Scientist: The target is a methyltransferase from Actinomycetota, possibly just one domain: MNVLRDTHRALVPGGLLLDFHPISPPWPRVVARSGELGELRYQQFLDDLRATEGGMAETVRLGLFEPVASRTHEIAEHYDDPDDLLETWSNDEEEWMSVELERRLRSTAGPVDVVERLVFRLYRRLDVS

The starting design is a 78-residue minibinder: EEEEEEEVVDSWDELAEEIIEFIAEFDDDDDEDDPVVILLFGRYTRRLALALERARRSAREDGDDKIRLVIRRSSFRR

This is the structural model for those sequences.
């Protein structure tokens, strides 16, 4: 909420705010040249994201922002080296990778992708009446 | 029934260009100095922020810098 109120103050009436975040399910998929290796299941991250979305919904209800448009995109996040993927997607608080996925990644030579769905939500800054 | 048109984007630079085009479709502001604020949530903030800055710089070098972007990175864990 504080970030959104700060953003409202920084924009002029009619100004635009773009909110970007992943959307799951489907879970991100790890794909090598040999085929799909597994999924990244980041449930706790999604629960935290839902709390953030509640703040945005509150600003809409309060008349600070109004939704304008949204789009969903699928992106292939490329890693030349599977070790970079392992480092980037590790998480000490929640196991996003299964042991099997990790083993497959460590035995993979060459590039891998993480394929995931993202959403961009566009909002217009309103005057507080 | 909803047939969603999704594009697989192969790089962060391609995504950044899509984002800028998306914003431009809805930016009806005649004042080119007014910023568009982009809130980046999650683990992608650095990669996307860099790609957005590259795309914005490229547009400025071509003399087509009509949109001023303000990129704010946020990582919420609680």
């Amino acid at each position: 909420m504080n970030v959104l109120r700060d953003t409202h103050r920084a924009l002029v009436p009619g100004g635009l705010l773009l909110d970007f975040h992943p959307i799951s399910p489907p879970w991100p998929r790890v794909v090598a040249r040999s085929g799909e290796l597994g999924e990244l299941r980041y449930q706790q991250f999604l629960d935290d994201l839902r709390a953030t979305e509640g703040g945005m919904a509150e600003t809409v209800r309060l008349g600070l922002f109004e939704p304008v448009a949204s789009r969903t995109h699928e992106i292939a996040e490329h890693y030349d080296d599977p070790d970079d993927l392992l480092e980037t997607w590790s998480n000490d608080e929640e196991e996003w990778m299964s042991v099997e996925l990790e083993r497959r990644l460590r035995s993979t030579a060459g590039p891998v992708d993480v394929v995931e769905r993202l959403v961009f939500r566009l909002y217009r800054r309103l005057d507080v009446s | 029934e909803e047939e969603e048109e999704e594009e697989v984007v192969d790089s962060w630079d391609e995504l950044a260009e899509e984002i800028i085009e998306f914003i431009a479709e809805f930016d009806d502001d005649d004042d080119e100095d007014d910023p568009v604020v982009i809130l980046l949530f999650g683990r992608y903030t650095r990669r996307l922020a860099l790609a957005l800055e590259r795309a914005r710089r490229s547009a400025r070098e071509d003399g087509d810098d009509k949109i001023r972007l303000v990129i704010r990175r946020s990582s919420f864990r609680r």

How does it sit?

Colleague: Binder strands pair with the target backbone at Glu74 and along Leu16 to Phe20. The binder's first helix covers target Leu18, Phe120 and Leu122, and its second lies by Phe20. All structures and binding outcomes here come from computation, not measurement.

Scientist: Is E6D+E18K+D28Q+F76Y an upgrade or a downgrade?

Colleague: A predicted upgrade, and it becomes the baseline. Binder loop residue Asp6 keeps the salt bridge to target Arg117, adds a hydrogen bond to Thr72 and no longer crowds the negative Glu74, which may help. Helix residue Lys18 settles against target His73. In the loops, Gln28 gives up a salt bridge to target Arg124 and Tyr76 stays marginal. No mutation can be credited alone.

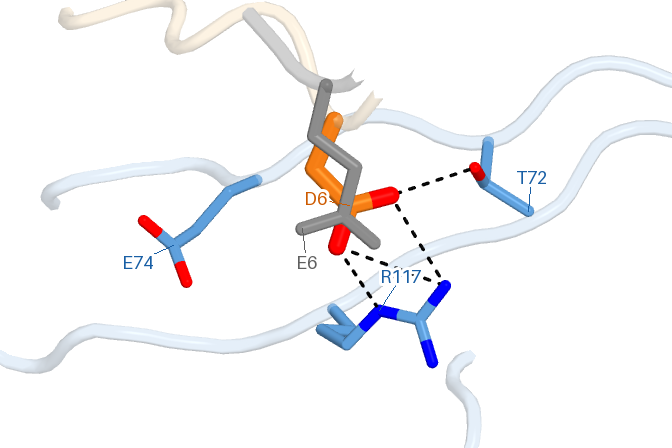
E6D near target Thr72, Glu74 and Arg117, with the old side chain gray, the new one orange and target residues blue. Each close-up shows one of several predicted models, with close polar atoms joined by dashes; some don't hold up in repeat predictions, and the text doesn't count them.

Scientist: After I19V, how well does it bind?

Colleague: About as well, by prediction, so the baseline stays. In the first helix, the shorter valine loses target Leu18 but still offers Phe120 a hydrophobic surface.

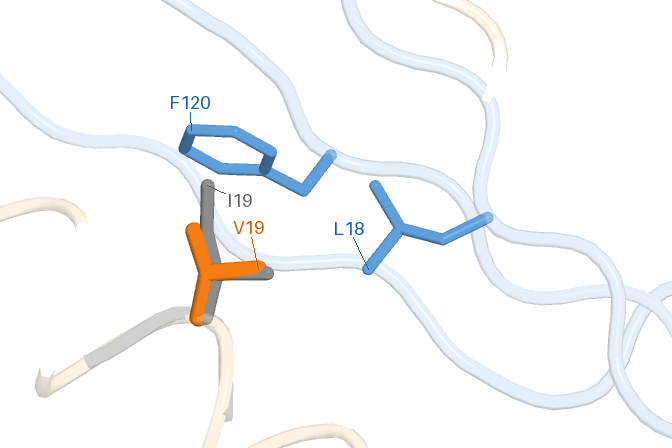
I19V beside target Leu18 and Phe120.

Scientist: Would L48R be preferred over the baseline?

Colleague: No, the baseline is predicted to bind better. This second-helix position trades contact with target Phe20 for a salt bridge to Glu116, apparently poor compensation for uncovering an aromatic ring.

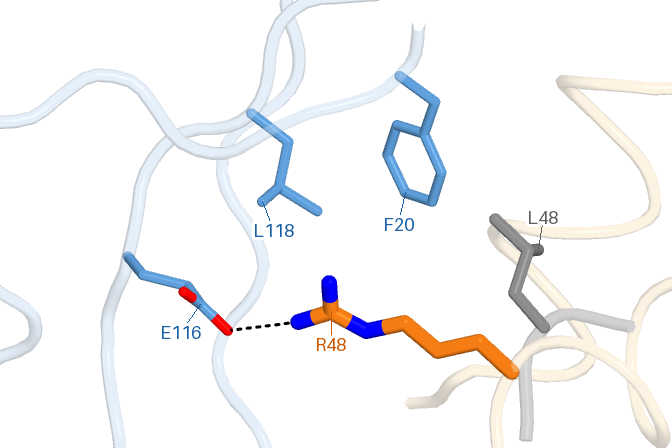
L48R with target Phe20, Glu116 and Leu118.

Scientist: Suppose we introduce I19T. What happens?

Colleague: Predicted binding weakens. Like valine, threonine keeps target Phe120 and loses Leu18. Their sizes are similar, so the likely problem is a hydroxyl in a greasy patch.

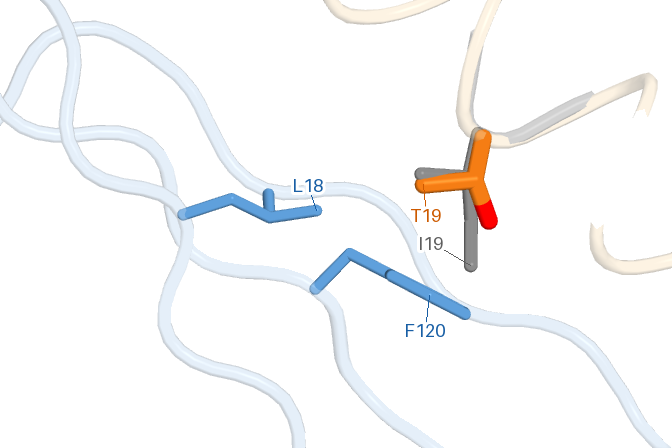
I19T beside target Leu18 and Phe120.

Scientist: Is E4Y+F41Y+R43A+L48D a step up or down?

Colleague: Down, in the prediction, and the pose shifts. Ala43 abandons the binder loop's contacts with target Thr88, Trp89, Glu94 and Trp96. Asp48 leaves target Phe20 and sits near Glu77 and Glu116, where repulsion is likely. On the strands, Tyr41 loses target His21 and Phe45, and Tyr4 finds no lasting partner.

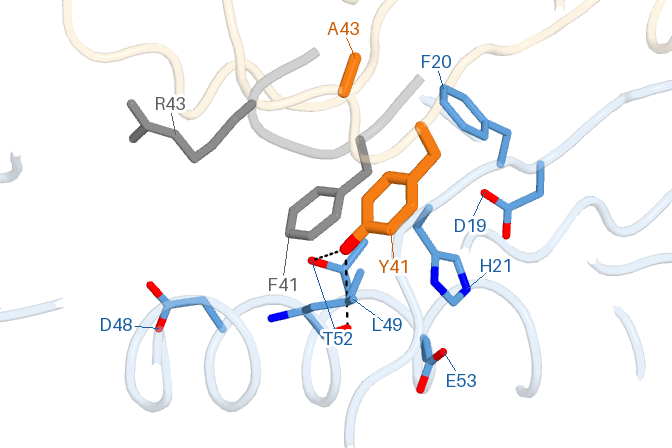
F41Y and R43A, with target residues including Phe20, His21, Leu49 and Thr52.

Scientist: How does it bind after D10E+Q28E+R43H+R77F?

Colleague: The predicted binding is much the same, so these loop mutations are not kept. His43 retains target Trp89 and swaps the Glu94 salt bridge for a hydrogen bond to Glu116. Phe77 reaches target Phe45 and Trp96, Glu28 restores the Arg124 bridge, and Glu10 stays peripheral. Gains and losses may cancel.

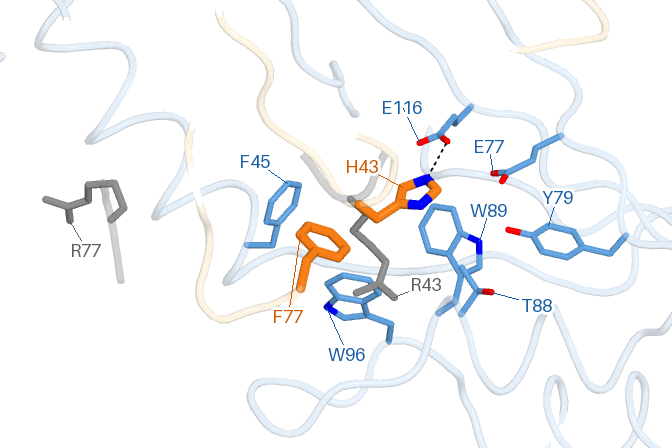
R43H and R77F near target Phe45, Trp89, Trp96 and Glu116.

Scientist: Would D6N+D10N+K18S+F26T beat the baseline?

Colleague: No, it is predicted to bind less well. In the first helix, Thr26 keeps target Leu122 but loses the ring's reach to Val68 and Ala69. Neutral Asn6 forfeits the bridge to target Arg117. Ser18 hydrogen-bonds to target His73, while Asn10 remains marginal.

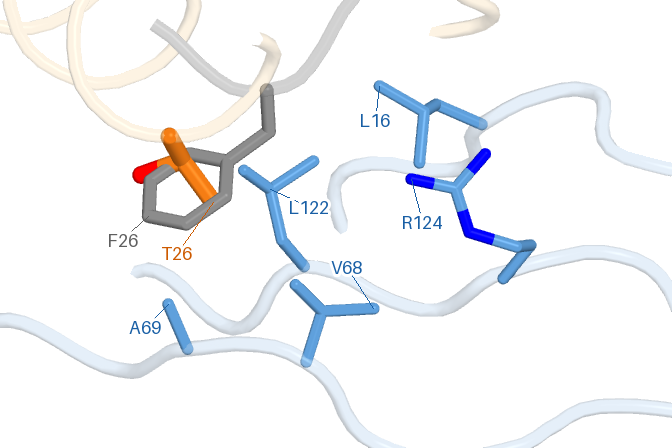
F26T among target Val68, Ala69, Leu122 and Arg124.

Scientist: What would E7K+V9A+L48E+R72E do?

Colleague: Predicted binding drops sharply. On the binder's second strand, Lys7 loses a hydrogen bond to target His73, and the small Ala9 loses Ile75 and the pairing with Ala76. Glu48 replaces contact with target Phe20 by a like charge near Glu116. Binder position 72 loses only faint contacts.

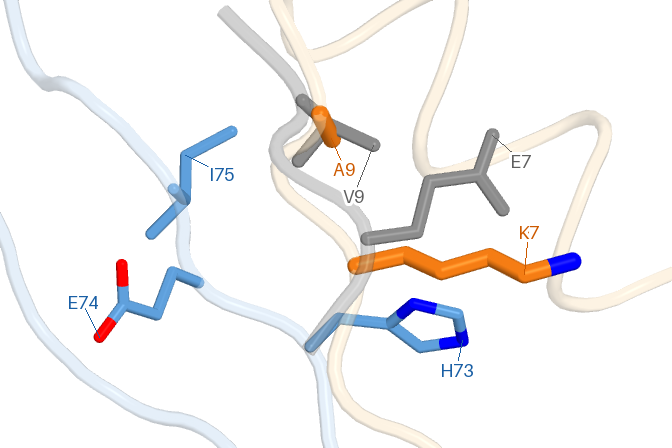
V9A and E7K along target His73, Glu74 and Ile75.

Scientist: Upgrade or downgrade for V9Y+F22E+V36Y+L39W?

Colleague: A large predicted downgrade. Binder Phe22, in the first helix, nestles among target Leu18, Ala69, Phe120 and Leu122. Glutamate keeps only Phe120 of these, and its polar links to Arg71 and His73 probably cannot compensate. On the strands, Tyr9 loses target Ile75, Trp39 trades Leu17 for Val3 and Leu4, and Tyr36 keeps Leu16.

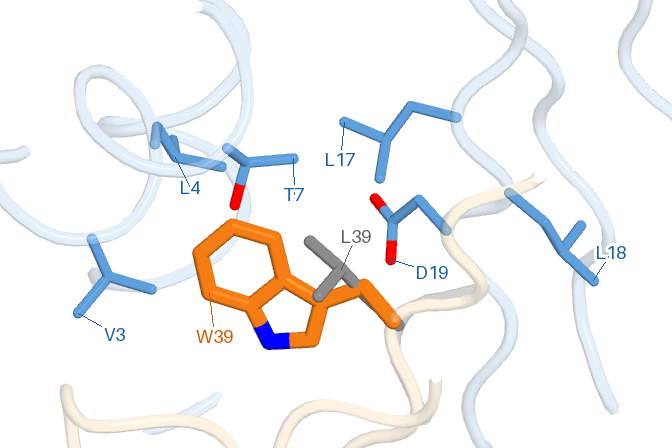
L39W near target Val3, Leu4, Leu17 and Leu18.

Scientist: How well does E5L+E7L+E25I+R72H bind?

Colleague: Less well than the baseline, the prediction says. Leu7 preserves strand pairing but loses the hydrogen bond to target His73, and helix residue Ile25 cannot form a salt bridge with Arg71. Binder Leu5 and His72 offer little contact in return.

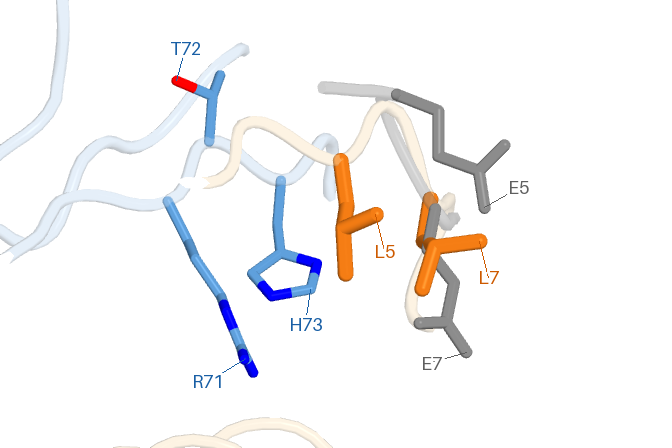
E7L and E5L beside target Arg71, Thr72 and His73.

Scientist: Is F26L+F41I+R43E+R72K preferable?

Colleague: No, its predicted binding is far weaker, and the pose moves. Leu26 loses target Val68 and Arg124, Ile41 merely grazes Phe20, and Lys72 has no stable partner. The charge reversal at binder 43 removes contacts with target Trp89, Glu94 and Trp96. Binder Glu7 also unpairs from target Glu74.

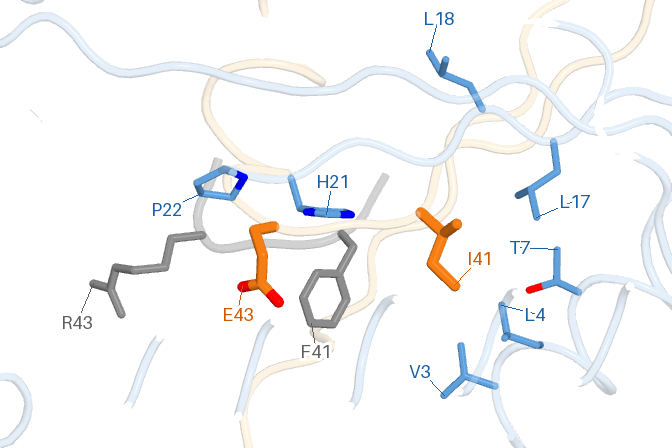
F41I and R43E near target His21 and Pro22, with the old binder overlaid on the new pose.

Scientist: Suppose F41D comes alone?

Colleague: Little change is predicted, and the baseline stands. At the end of the third strand, aspartate keeps target Phe45 but loses His21, Asp48, Leu49 and the backbone bond to Phe20. The contacts don't explain this tolerance.

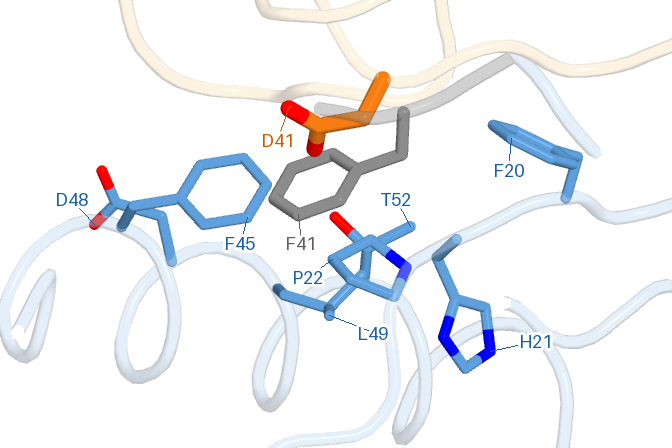
F41D with target Phe20, His21, Phe45 and Leu49.

Scientist: Does E7D+L39I+R43F+Y76W move us up or down?

Colleague: Down, as modelled. Binder Asp7 loses its pairing with target Glu74, and Ile39 its pairing with Phe20, so both strand junctions look looser. Phe43 gives up arginine's partners for target Pro22 and Phe45, while Trp76 holds nothing.

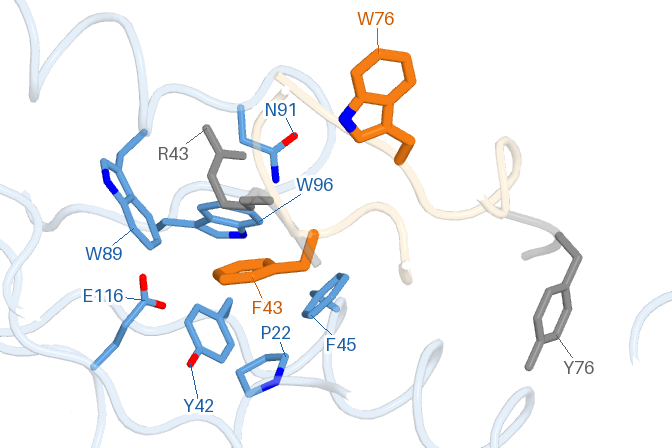
R43F and Y76W, with target Pro22, Phe45, Trp89 and Trp96.

Scientist: And how is binding after Y44L?

Colleague: Predicted to be weaker. In the second helix, tyrosine rests against target Trp89 and hydrogen-bonds to Glu77 and Glu116. Leucine, with neither ring nor hydroxyl, only brushes Pro22 and Glu116.

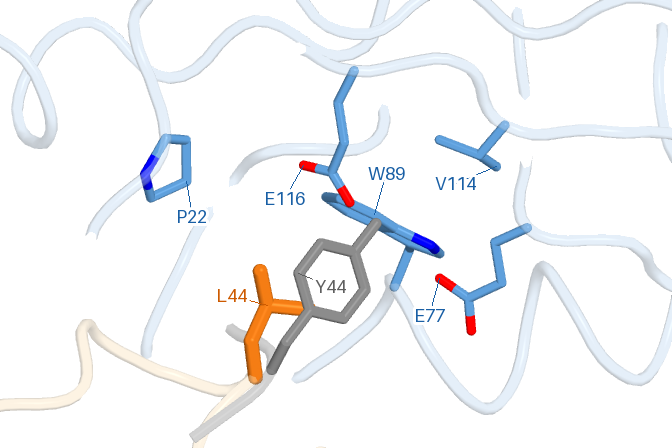
Y44L near target Pro22, Glu77, Trp89 and Glu116.

Scientist: Would G42S be preferred?

Colleague: No, the prediction favors the baseline. This loop glycine only skims target Pro22, yet with serine the first helix loses contacts with target Leu18 and Phe20. Perhaps the turn needs glycine's backbone freedom.

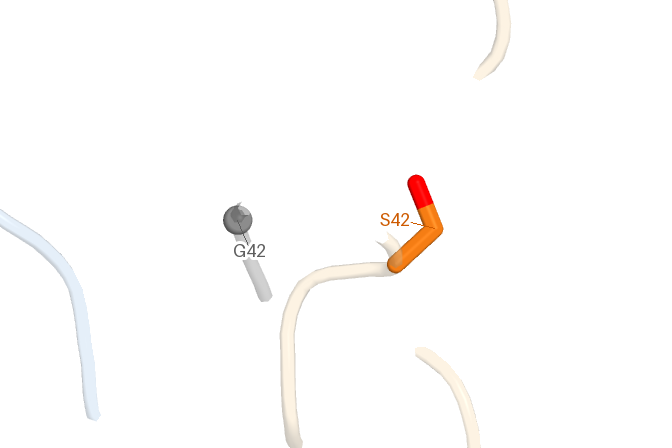
G42S, with the old binder overlaid on the new pose and no target residue close enough to draw.

Scientist: What happens with F26Y?

Colleague: Predicted binding improves, making this the baseline. The ring still meets target Val68, Ala69 and Leu122, and the backbone bond to Arg124 remains. Binder Tyr44 gains target Phe45, but the contacts don't clearly explain the improvement.

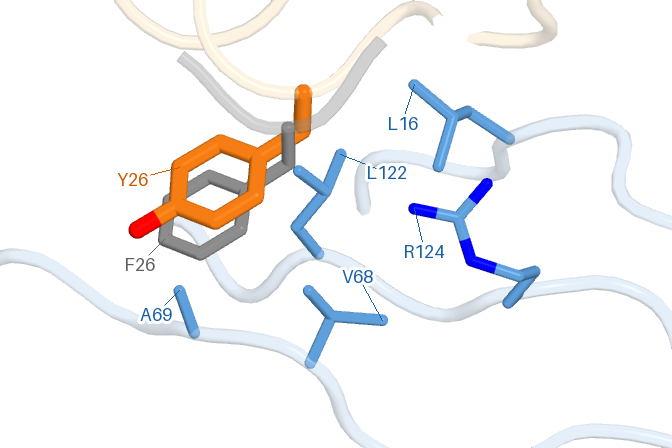
F26Y among target Val68, Ala69, Leu122 and Arg124.

Scientist: Is E1I+I19M+E25K+V37I an upgrade or a downgrade?

Colleague: A predicted upgrade, and the new baseline. Terminal Ile1 meets target Pro67, and the binder's first strand now pairs with Val68 and Ser70. The longer, flexible Met19 adds target Phe20 to Leu18 and Phe120. On the third strand, Ile37 keeps valine's partners, while Lys25 loses the bridge to target Arg71. Extended pairing and fuller packing may both contribute.

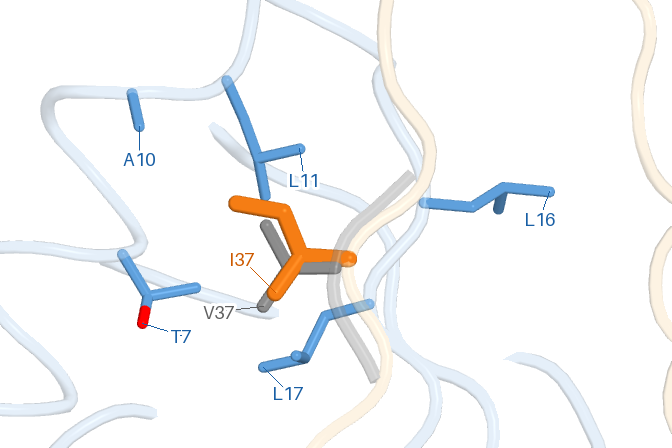
V37I beside target Thr7, Leu11, Leu16 and Leu17.

Scientist: How well does it bind after E5R+K18I+I37Y+R43N?

Colleague: Less well, by prediction. Bulky Tyr37 trades target Leu17 for Ala10, and Asn43 retains only Trp96 among arginine's partners. Either could matter, while binder Arg5 and Ile18 keep the old contacts.

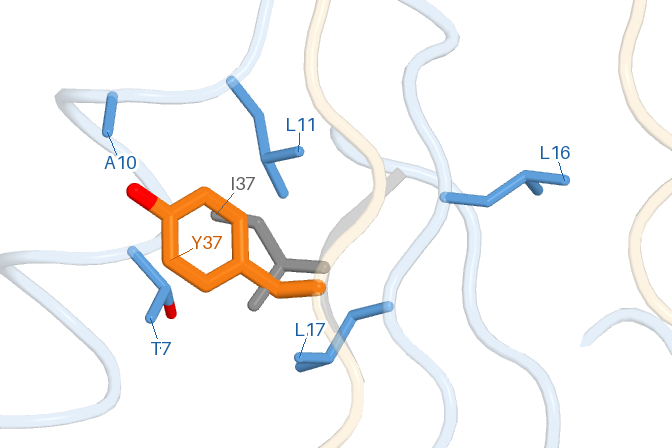
I37Y beside target Thr7, Ala10, Leu11 and Leu17.

Scientist: Would I37F+I38M+L39W+R47H be preferred over the baseline?

Colleague: No, it is predicted to bind far worse. The third strand stays paired and Met38 keeps target Leu18, but Phe37 and Trp39 both lose Leu17, suggesting large rings fit poorly. In the second helix, His47 loses the salt bridge to target Glu77.

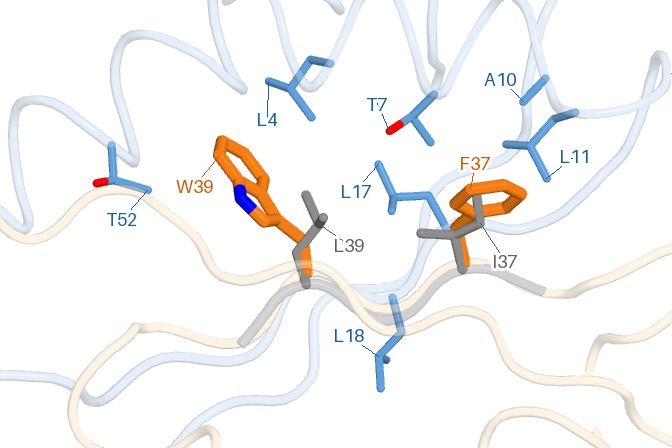
L39W and I37F near target Leu4, Thr7, Leu11 and Leu17.

Scientist: Which design is best overall?

Colleague: The one carrying E6D+E18K+D28Q+F76Y, F26Y and E1I+I19M+E25K+V37I. It has a confidently modelled interface and far better predicted binding than the start: IEEEEDEVVDSWDELAEKMIEFIAKYDQDDDEDDPVIILLFGRYTRRLALALERARRSAREDGDDKIRLVIRRSSYRR

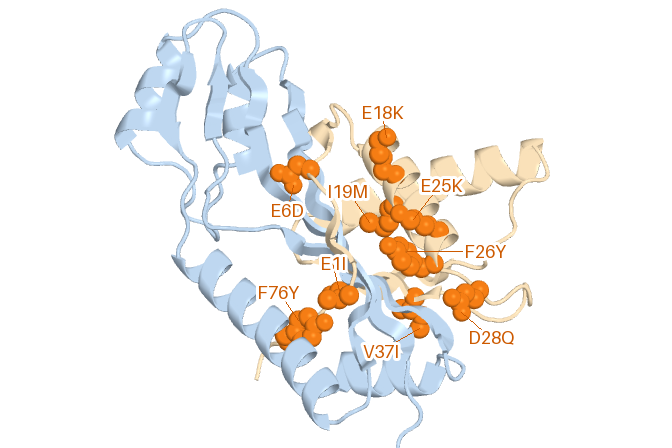
The final complex, with the target pale blue, the binder pale orange and side chains that differ from the start as orange spheres.

Scientist: So what does this target want from a binder?

Colleague: The predictions favor backbone pairing along target Val68 to Ala76 and Leu16 to Phe20, with hydrophobic cover over Leu18, Phe20, Phe120 and Leu122. On the binder, that means a nonpolar residue at 19, tyrosine at 26 and 44, leucine at 48 and glycine at 42. Combined mutations suggest, less firmly, keeping Asp6, Glu7, Val9, Phe22 and Arg47, aliphatic side chains at 37 and 39, and arginine or perhaps histidine at 43. Binder Phe41 touches plenty but appears replaceable. The predictions disfavor a hydroxyl at 19, charge at 22 or 48, and large rings at 37 and 39.